Client: The target is ATP synthase F1 subunit delta from Ezakiella.

Target sequence: MAKIANVYANSLFELAKEQDKIDVCKQAYDDFIEIYRAENLKNIFSNPIIDDKDKIELIDKICESQERIFKNFLKVLVRKGRENHIEECYTEFSNIVSQEKNEVTVEIKAAKKLSDEQINQIVGGIEKSMGKKVVVKETIDPNLLMGFDVLVDGELLDLSLDATFERLRKKLKKIEVKL

Starting binder: SREEAARRFDEYAREFRRALKEPPTPRVYFTALEDLIVVRVLSRKIGTPETRAIAEEFSRLFARKLNQ

This is the structural model for those sequences.
Amino acid sequence: MAKIANVYANSLFELAKEQDKIDVCKQAYDDFIEIYRAENLKNIFSNPIIDDKDKIELIDKICESQERIFKNFLKVLVRKGRENHIEECYTEFSNIVSQEKNEVTVEIKAAKKLSDEQINQIVGGIEKSMGKKVVVKETIDPNLLMGFDVLVDGELLDLSLDATFERLRKKLKKIEVKL
Amino acid sequence: SREEAARRFDEYAREFRRALKEPPTPRVYFTALEDLIVVRVLSRKIGTPETRAIAEEFSRLFARKLNQ
């Protein structure tokens, strides 16, 4: 099952790459997945009373303004009876896009908004350590007691891996203790 | 675009109301469901209290028609 999703995700990626539309297709898939989850489209697509024509009609309405490569990809999944793999294909496609860009997504969760300098120190340390470009997302979580959490592609970063991160962690702790 | 989302919202709202007036067949229910989904999606993009209220009202109307 994962192998099938990977085949379709690679096909989408190669077509998008040929036409210089990787970013547009990734954005389209991101937007579609948000709707797919919010409206429980999995339940609609899995309903045996709803035929392929009805599923394609729904895709046309939801994706009316989306990139045609992506819209056609969804229709192919439906015509091949693979619409149950939409989320798996999304995960695989997203991973392929990230590898192509040599990027990693870094989420910084903090109790208070960090300064640009603090963000740059964290980002710079991660870029140096991993040899990858960082796409940063900051989240303010008032329930954090002290400091910050850094997630790299959704996994919590072990800040003991690099002295730069330890110095930054200590500096931030000092700032919060000085009330 | 915000303007395009508003135009599409009005279009699908009209289509949903039209579908509700038709006799209740499986095709009519599915057409209404499709239009409702689009209305809800667009109400979240537009984000105004007015569009949210319409989407909520349409959800209630659809549930009522489904029980006929």

Consultant: The structures and binding effects here all come from computational prediction, so they are presumably reasonable guesses, but none is measured.

Client: The first mutant is R8H+R27H+T31E. Binder Arg8 pairs with target Glu64 and hydrogen-bonds to the backbone of target Lys61, which binder Thr31 only grazes. Binder Arg27 forms salt bridges with target Asp54 and Glu57. What happens?

Consultant: Predicted binding is much weaker, and no reliable pose emerges. Histidine is shorter than arginine and mostly uncharged, so it may fail to reach and complement these acids, though no single substitution can be blamed. The starting binder remains the parent sequence.

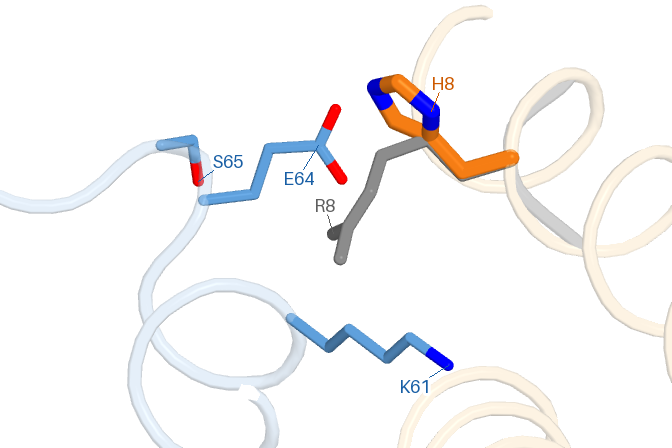
R8H laid onto the earlier pose near target Lys61, Glu64 and Ser65, with the old side chain gray, the new one orange and target residues blue. The close-ups each come from a single predicted structure, whose polar contacts are dashed; the discussion ignores those that don't recur across predictions.

Client: What about F58A? Binder Phe58, in helix 3, makes no lasting contact with the target.

Consultant: Predicted binding is greatly reduced, with no dependable placement of the binder. Interface contacts don't explain this, but the ring may support the binder's own fold.

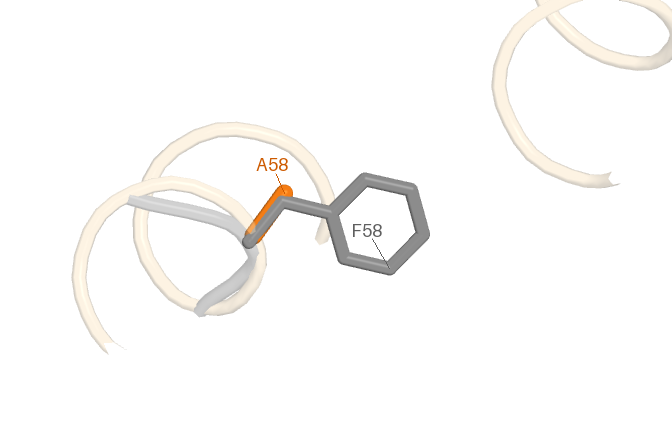
F58A laid onto the earlier pose, with no target residue close enough to draw.

Client: And V41A? Binder Val41, in helix 2, rests against target Ile35.

Consultant: Predicted binding is greatly improved, and this mutant becomes the parent sequence. Ala41 still touches Ile35, while binder Val38 gains contact with target Ile62 and binder Glu15 forms a salt bridge with target Lys61. The smaller side chain may let the helix settle more snugly.

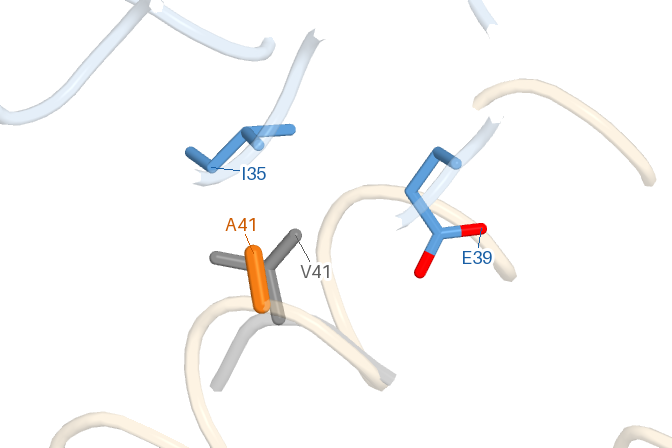
V41A with target Ile35 and Glu39.

Client: How does F30N fare? Binder Phe30, also in helix 2, lies against target Ile50 and Asp54.

Consultant: It gives much weaker predicted binding. Asn30 hydrogen-bonds to Asp54 but leaves Ile50. Binder Ile37 trades target Ile62 for Leu41, and binder Glu34 comes close to the similarly charged Asp54. A hydrogen bond seems a poor replacement for the ring's nonpolar surface.

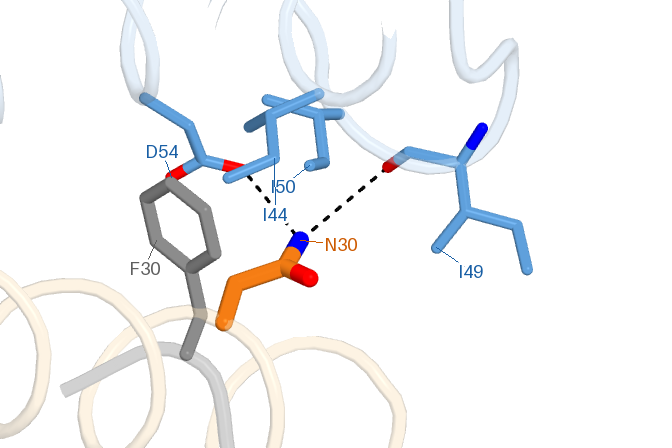
F30N with target Ile44, Ile49, Ile50 and Asp54.

Client: I37K changes binder Ile37, which sits against target Glu39, Leu58 and Ile62. What does that do?

Consultant: Predicted binding is sharply reduced, and the pose becomes uncertain. Although Glu39 could offer a charge partner, lysine probably pays too much for placing its charge beside leucine and isoleucine.

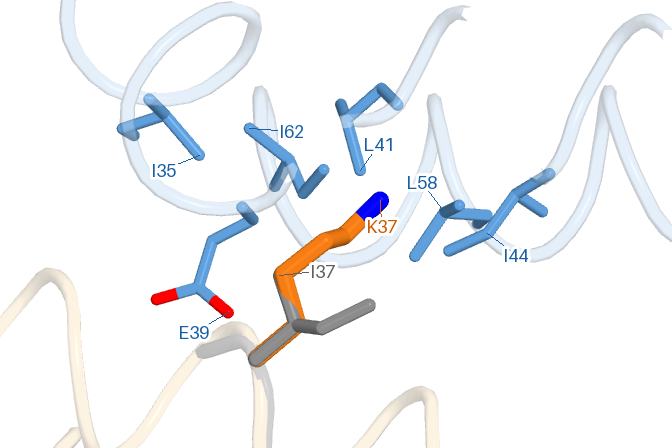
I37K laid onto the earlier pose among target Ile35, Glu39, Leu41, Ile44, Leu58 and Ile62.

Client: What of L33F, where binder Leu33 only brushes target Ile44?

Consultant: Predicted binding is far weaker. Phe33 does pack against Ile44, but binder Ile37 loses target Leu58, and binder Arg40 no longer nestles against target Glu39. The ring may prop helix 2 away from the surface.

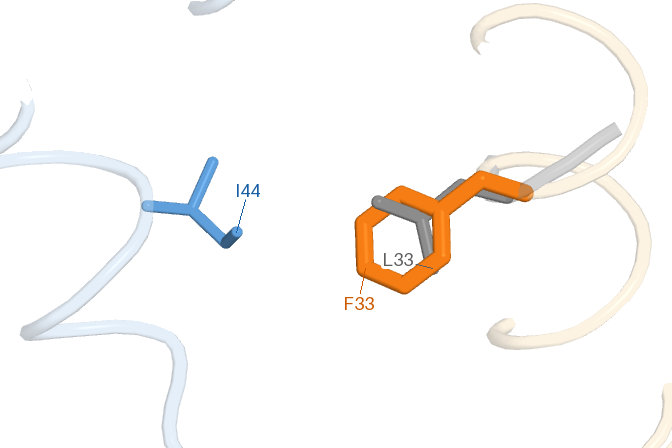
L33F beside target Ile44.

Client: With F30W, the substitution is again at binder Phe30, against target Ile50 and Asp54. What is the result?

Consultant: Predicted binding is stronger, so Trp30 joins Ala41 in the parent sequence. It keeps those contacts and also reaches target Ile44 and Leu58. The broader ring probably covers this hydrophobic patch more completely.

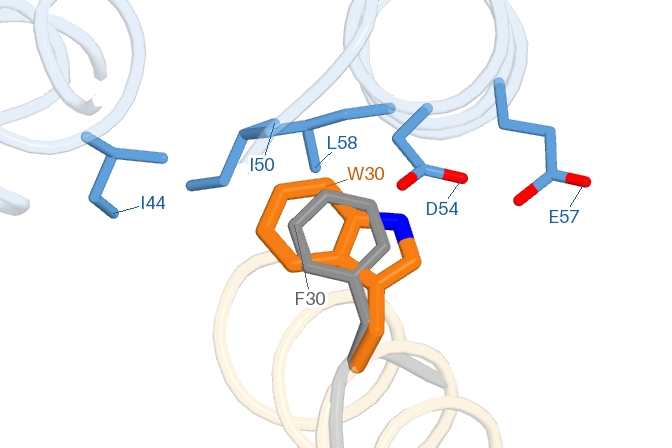
F30W with target Ile44, Ile50, Asp54, Glu57 and Leu58.

Client: How about E15F? Binder Glu15, in helix 1, has that salt bridge to target Lys61.

Consultant: For this mutant, predicted binding is greatly reduced. Phe15 finds no stable partner on the target, and binder Arg8 stops packing against target Glu64. The substitution apparently gives up a charge pair for a ring with nothing to cover.

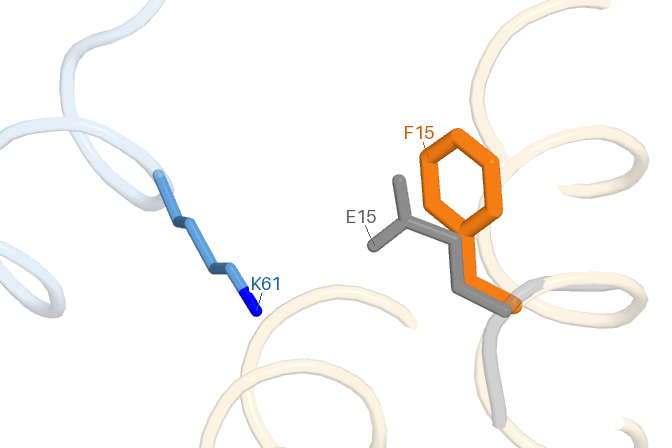
E15F near target Lys61.

Client: V38I adds a carbon to binder Val38, which touches target Lys61 and Ile62. Does it matter?

Consultant: Predicted binding is much weaker. Ile38 touches the same residues, but neighboring binder Ile37 loses Ile62. The fit here may be too tight for even a little more bulk.

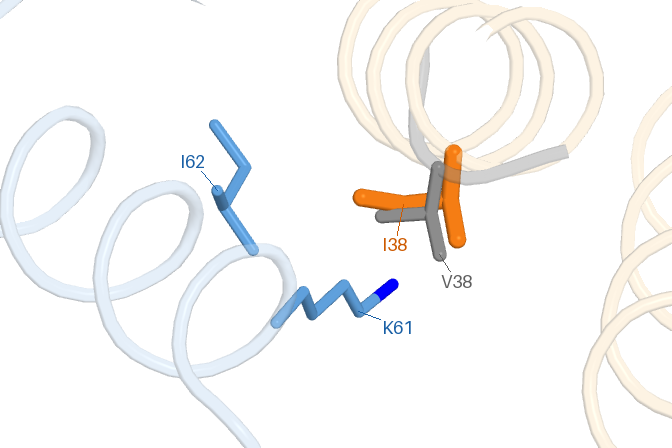
V38I with target Lys61 and Ile62.

Client: And R40V? Binder Arg40 lies along target Glu39 and forms a salt bridge with it.

Consultant: Predicted binding is severely reduced, leaving no trustworthy pose. Valine has neither the reach nor the charge to pair with Glu39, which is the likely cause.

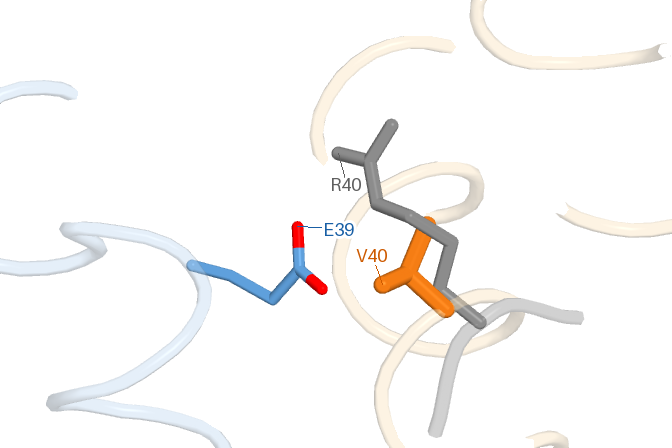
R40V laid onto the earlier pose near target Glu39.

Client: What does W30M do? Binder Trp30 spans target Ile44, Ile50, Asp54 and Leu58.

Consultant: Predicted binding is far weaker, and the binder cannot be placed with confidence. Methionine is nonpolar but slender and flexible, which suggests that this patch calls for a broad, rigid surface.

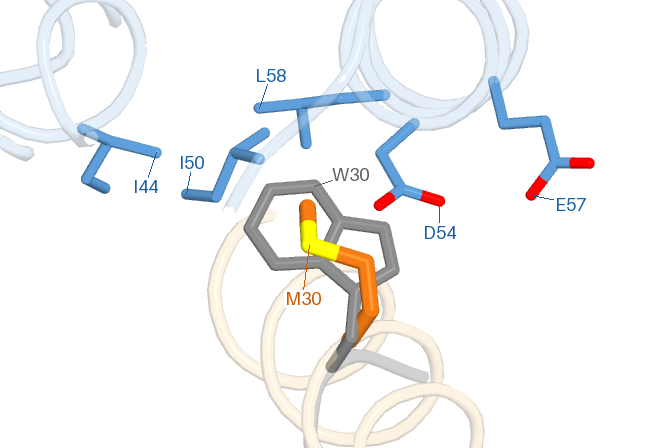
W30M with target Ile44, Ile50, Asp54, Glu57 and Leu58.

Client: Y12F removes the hydroxyl from binder Tyr12, which leans on target Lys61 and hydrogen-bonds to target Glu64. How does it do?

Consultant: Predicted binding is reduced. Phe12 stays against Lys61, but the hydrogen bond goes, as does the packing of binder Arg8 against Glu64. The hydroxyl presumably helps hold helix 1 near that acid.

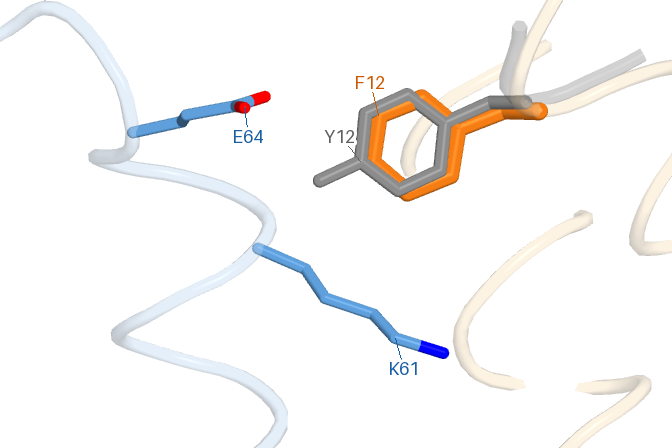
Y12F with target Lys61 and Glu64.

Client: What about R27N, at the binder arginine that pairs with target Asp54 and Glu57?

Consultant: The outcome is much weaker predicted binding, without a credible pose. Short, neutral asparagine cannot make those salt bridges. Together with the earlier mutant containing His27, this points to a need for a long, positive side chain.

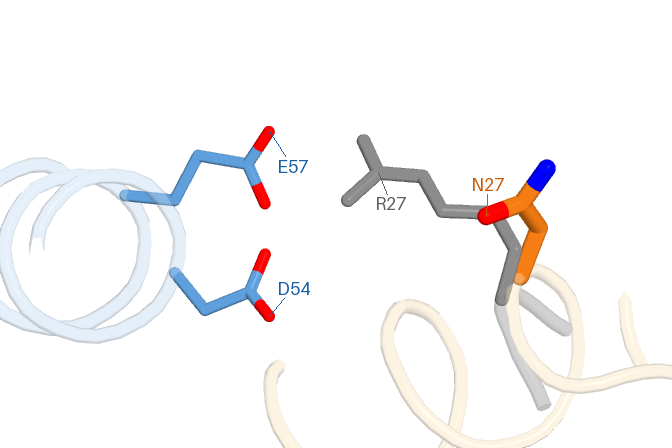
R27N laid onto the earlier pose near target Asp54 and Glu57.

Client: Now consider E11R+Y12F+E34Q. Binder Glu11 sits near target Glu64, a like charge, and binder Tyr12 touches target Lys61 and bonds to Glu64. Binder Glu34 pairs with Lys61 and contacts target Leu58, but also lies against negatively charged target Glu57.

Consultant: Predicted binding is improved, and all three substitutions enter the parent sequence. Arg11 forms a salt bridge with Glu64, and Phe12 stays on Lys61. Gln34 hydrogen-bonds to Glu57 and Lys61 while keeping contact with Leu58. Binder Arg44 gains a salt bridge to the target's own Glu34, whereas binder Glu15 loses its bridge to Lys61 and binder Arg8 its packing on Glu64.

Relief of charge repulsion is a plausible reason. Since Y12F alone reduces predicted binding, the gain probably involves E11R, E34Q or both, but their shares cannot be separated.

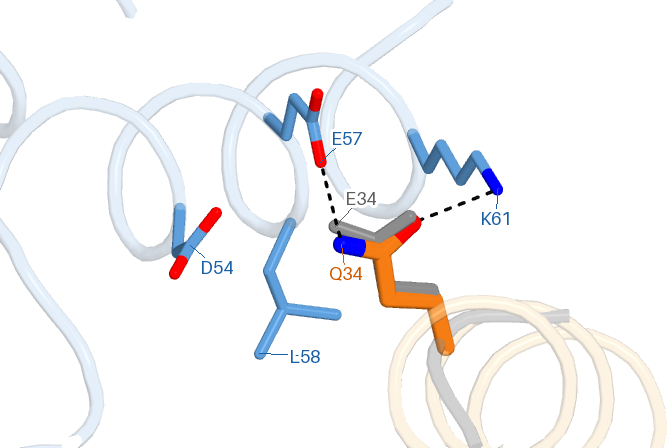
E34Q with target Asp54, Glu57, Leu58 and Lys61.

Client: How does R44L compare? Binder Arg44, in helix 2, now pairs with target Glu34 and Glu39.

Consultant: Predicted binding is weaker. Leu44 has no persistent contact with the target, and binder Arg40 loses its packing against Glu39. A nonpolar side chain seems to offer little to this acidic edge.

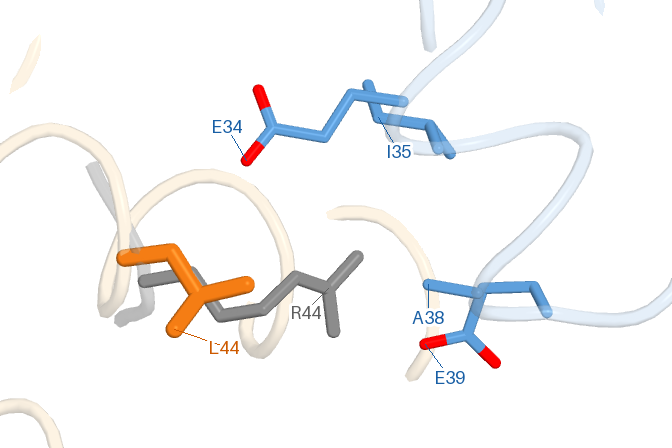
R44L with target Glu34, Ile35, Ala38 and Glu39.

Client: And W30R+Q34F+A41T? Binder Trp30 covers target Ile44, Ile50, Asp54 and Leu58. Binder Gln34 bonds to target Glu57 and Lys61 and touches Leu58, while binder Ala41 meets target Ile35.

Consultant: Predicted binding is reduced. Arg30 forms a salt bridge with Asp54 but leaves the hydrophobic residues. Phe34 lies against Ile50, Asp54 and Leu58 without the glutamine's hydrogen bonds, and Thr41 still touches Ile35.

Elsewhere in the binder, Glu15 regains target Lys61 and Ile37 reaches target Leu41, but Arg27 loses its salt bridges and Val38 loses target Ile62. Helix 2 may have shifted, though no one substitution can be held responsible.

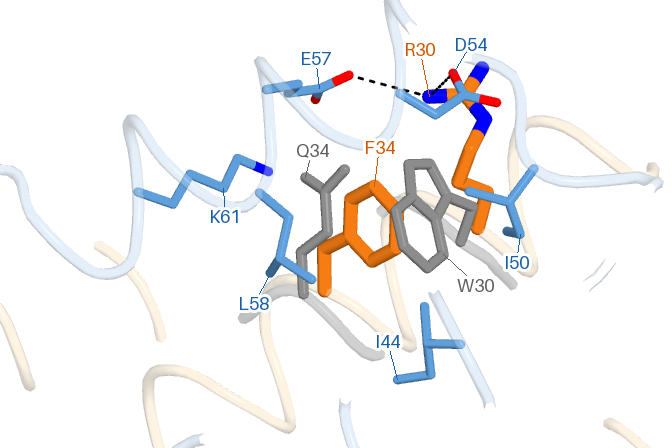
Q34F and W30R with target Ile44, Ile50, Asp54, Glu57, Leu58 and Lys61.

Client: Which design is best overall?

Consultant: The one carrying E11R+Y12F+F30W+E34Q+V41A. Its predicted binding is much stronger than the starting binder's, and its interface is modelled with confidence.

Final sequence: SREEAARRFDRFAREFRRALKEPPTPRVYWTALQDLIVVRALSRKIGTPETRAIAEEFSRLFARKLNQ

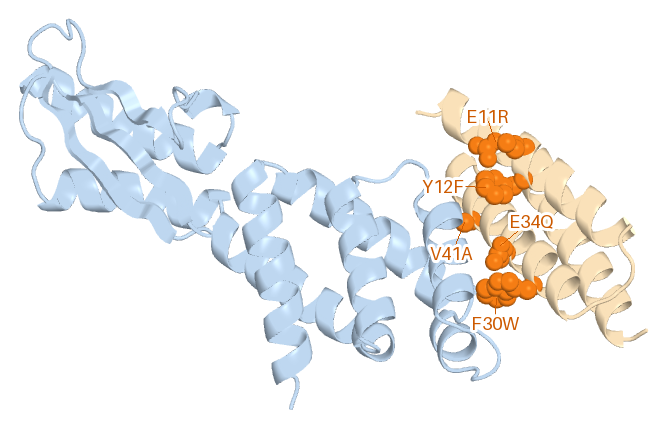
The whole final complex, with the target pale blue, the binder pale orange and side chains that differ from the start as orange spheres.

Client: So what does this target want from a binder?

Consultant: The predictions favor a closely fitting nonpolar face on helix 2, bordered by positive charges. At binder position 30, a broad aromatic ring does best, with tryptophan covering target Ile44, Ile50 and Leu58. Binder Ile37 and Val38 continue that face toward target Ile62, and a small alanine suits binder position 41, against target Ile35.

Around this, the target's acids are met by binder arginines: Arg27 for Asp54 and Glu57, Arg40 for Glu39, Arg44 for Glu34 and Glu39, and Arg8 and Arg11 for Glu64. Target Lys61 is held by the binder's Asp35, Gln34 and an aromatic ring at position 12. Support for Arg11 and neutral Gln34 comes only from a combined mutant, and tyrosine beats phenylalanine at 12 when that is the sole difference.

The predictions argue against extra bulk at binder positions 33, 38 and 41, a lysine at 37, a small or flexible side chain at 30, and nonpolar replacements for the charged residues at 15, 40 and 44. They also favor keeping binder Phe58, even though it makes no lasting contact with the target.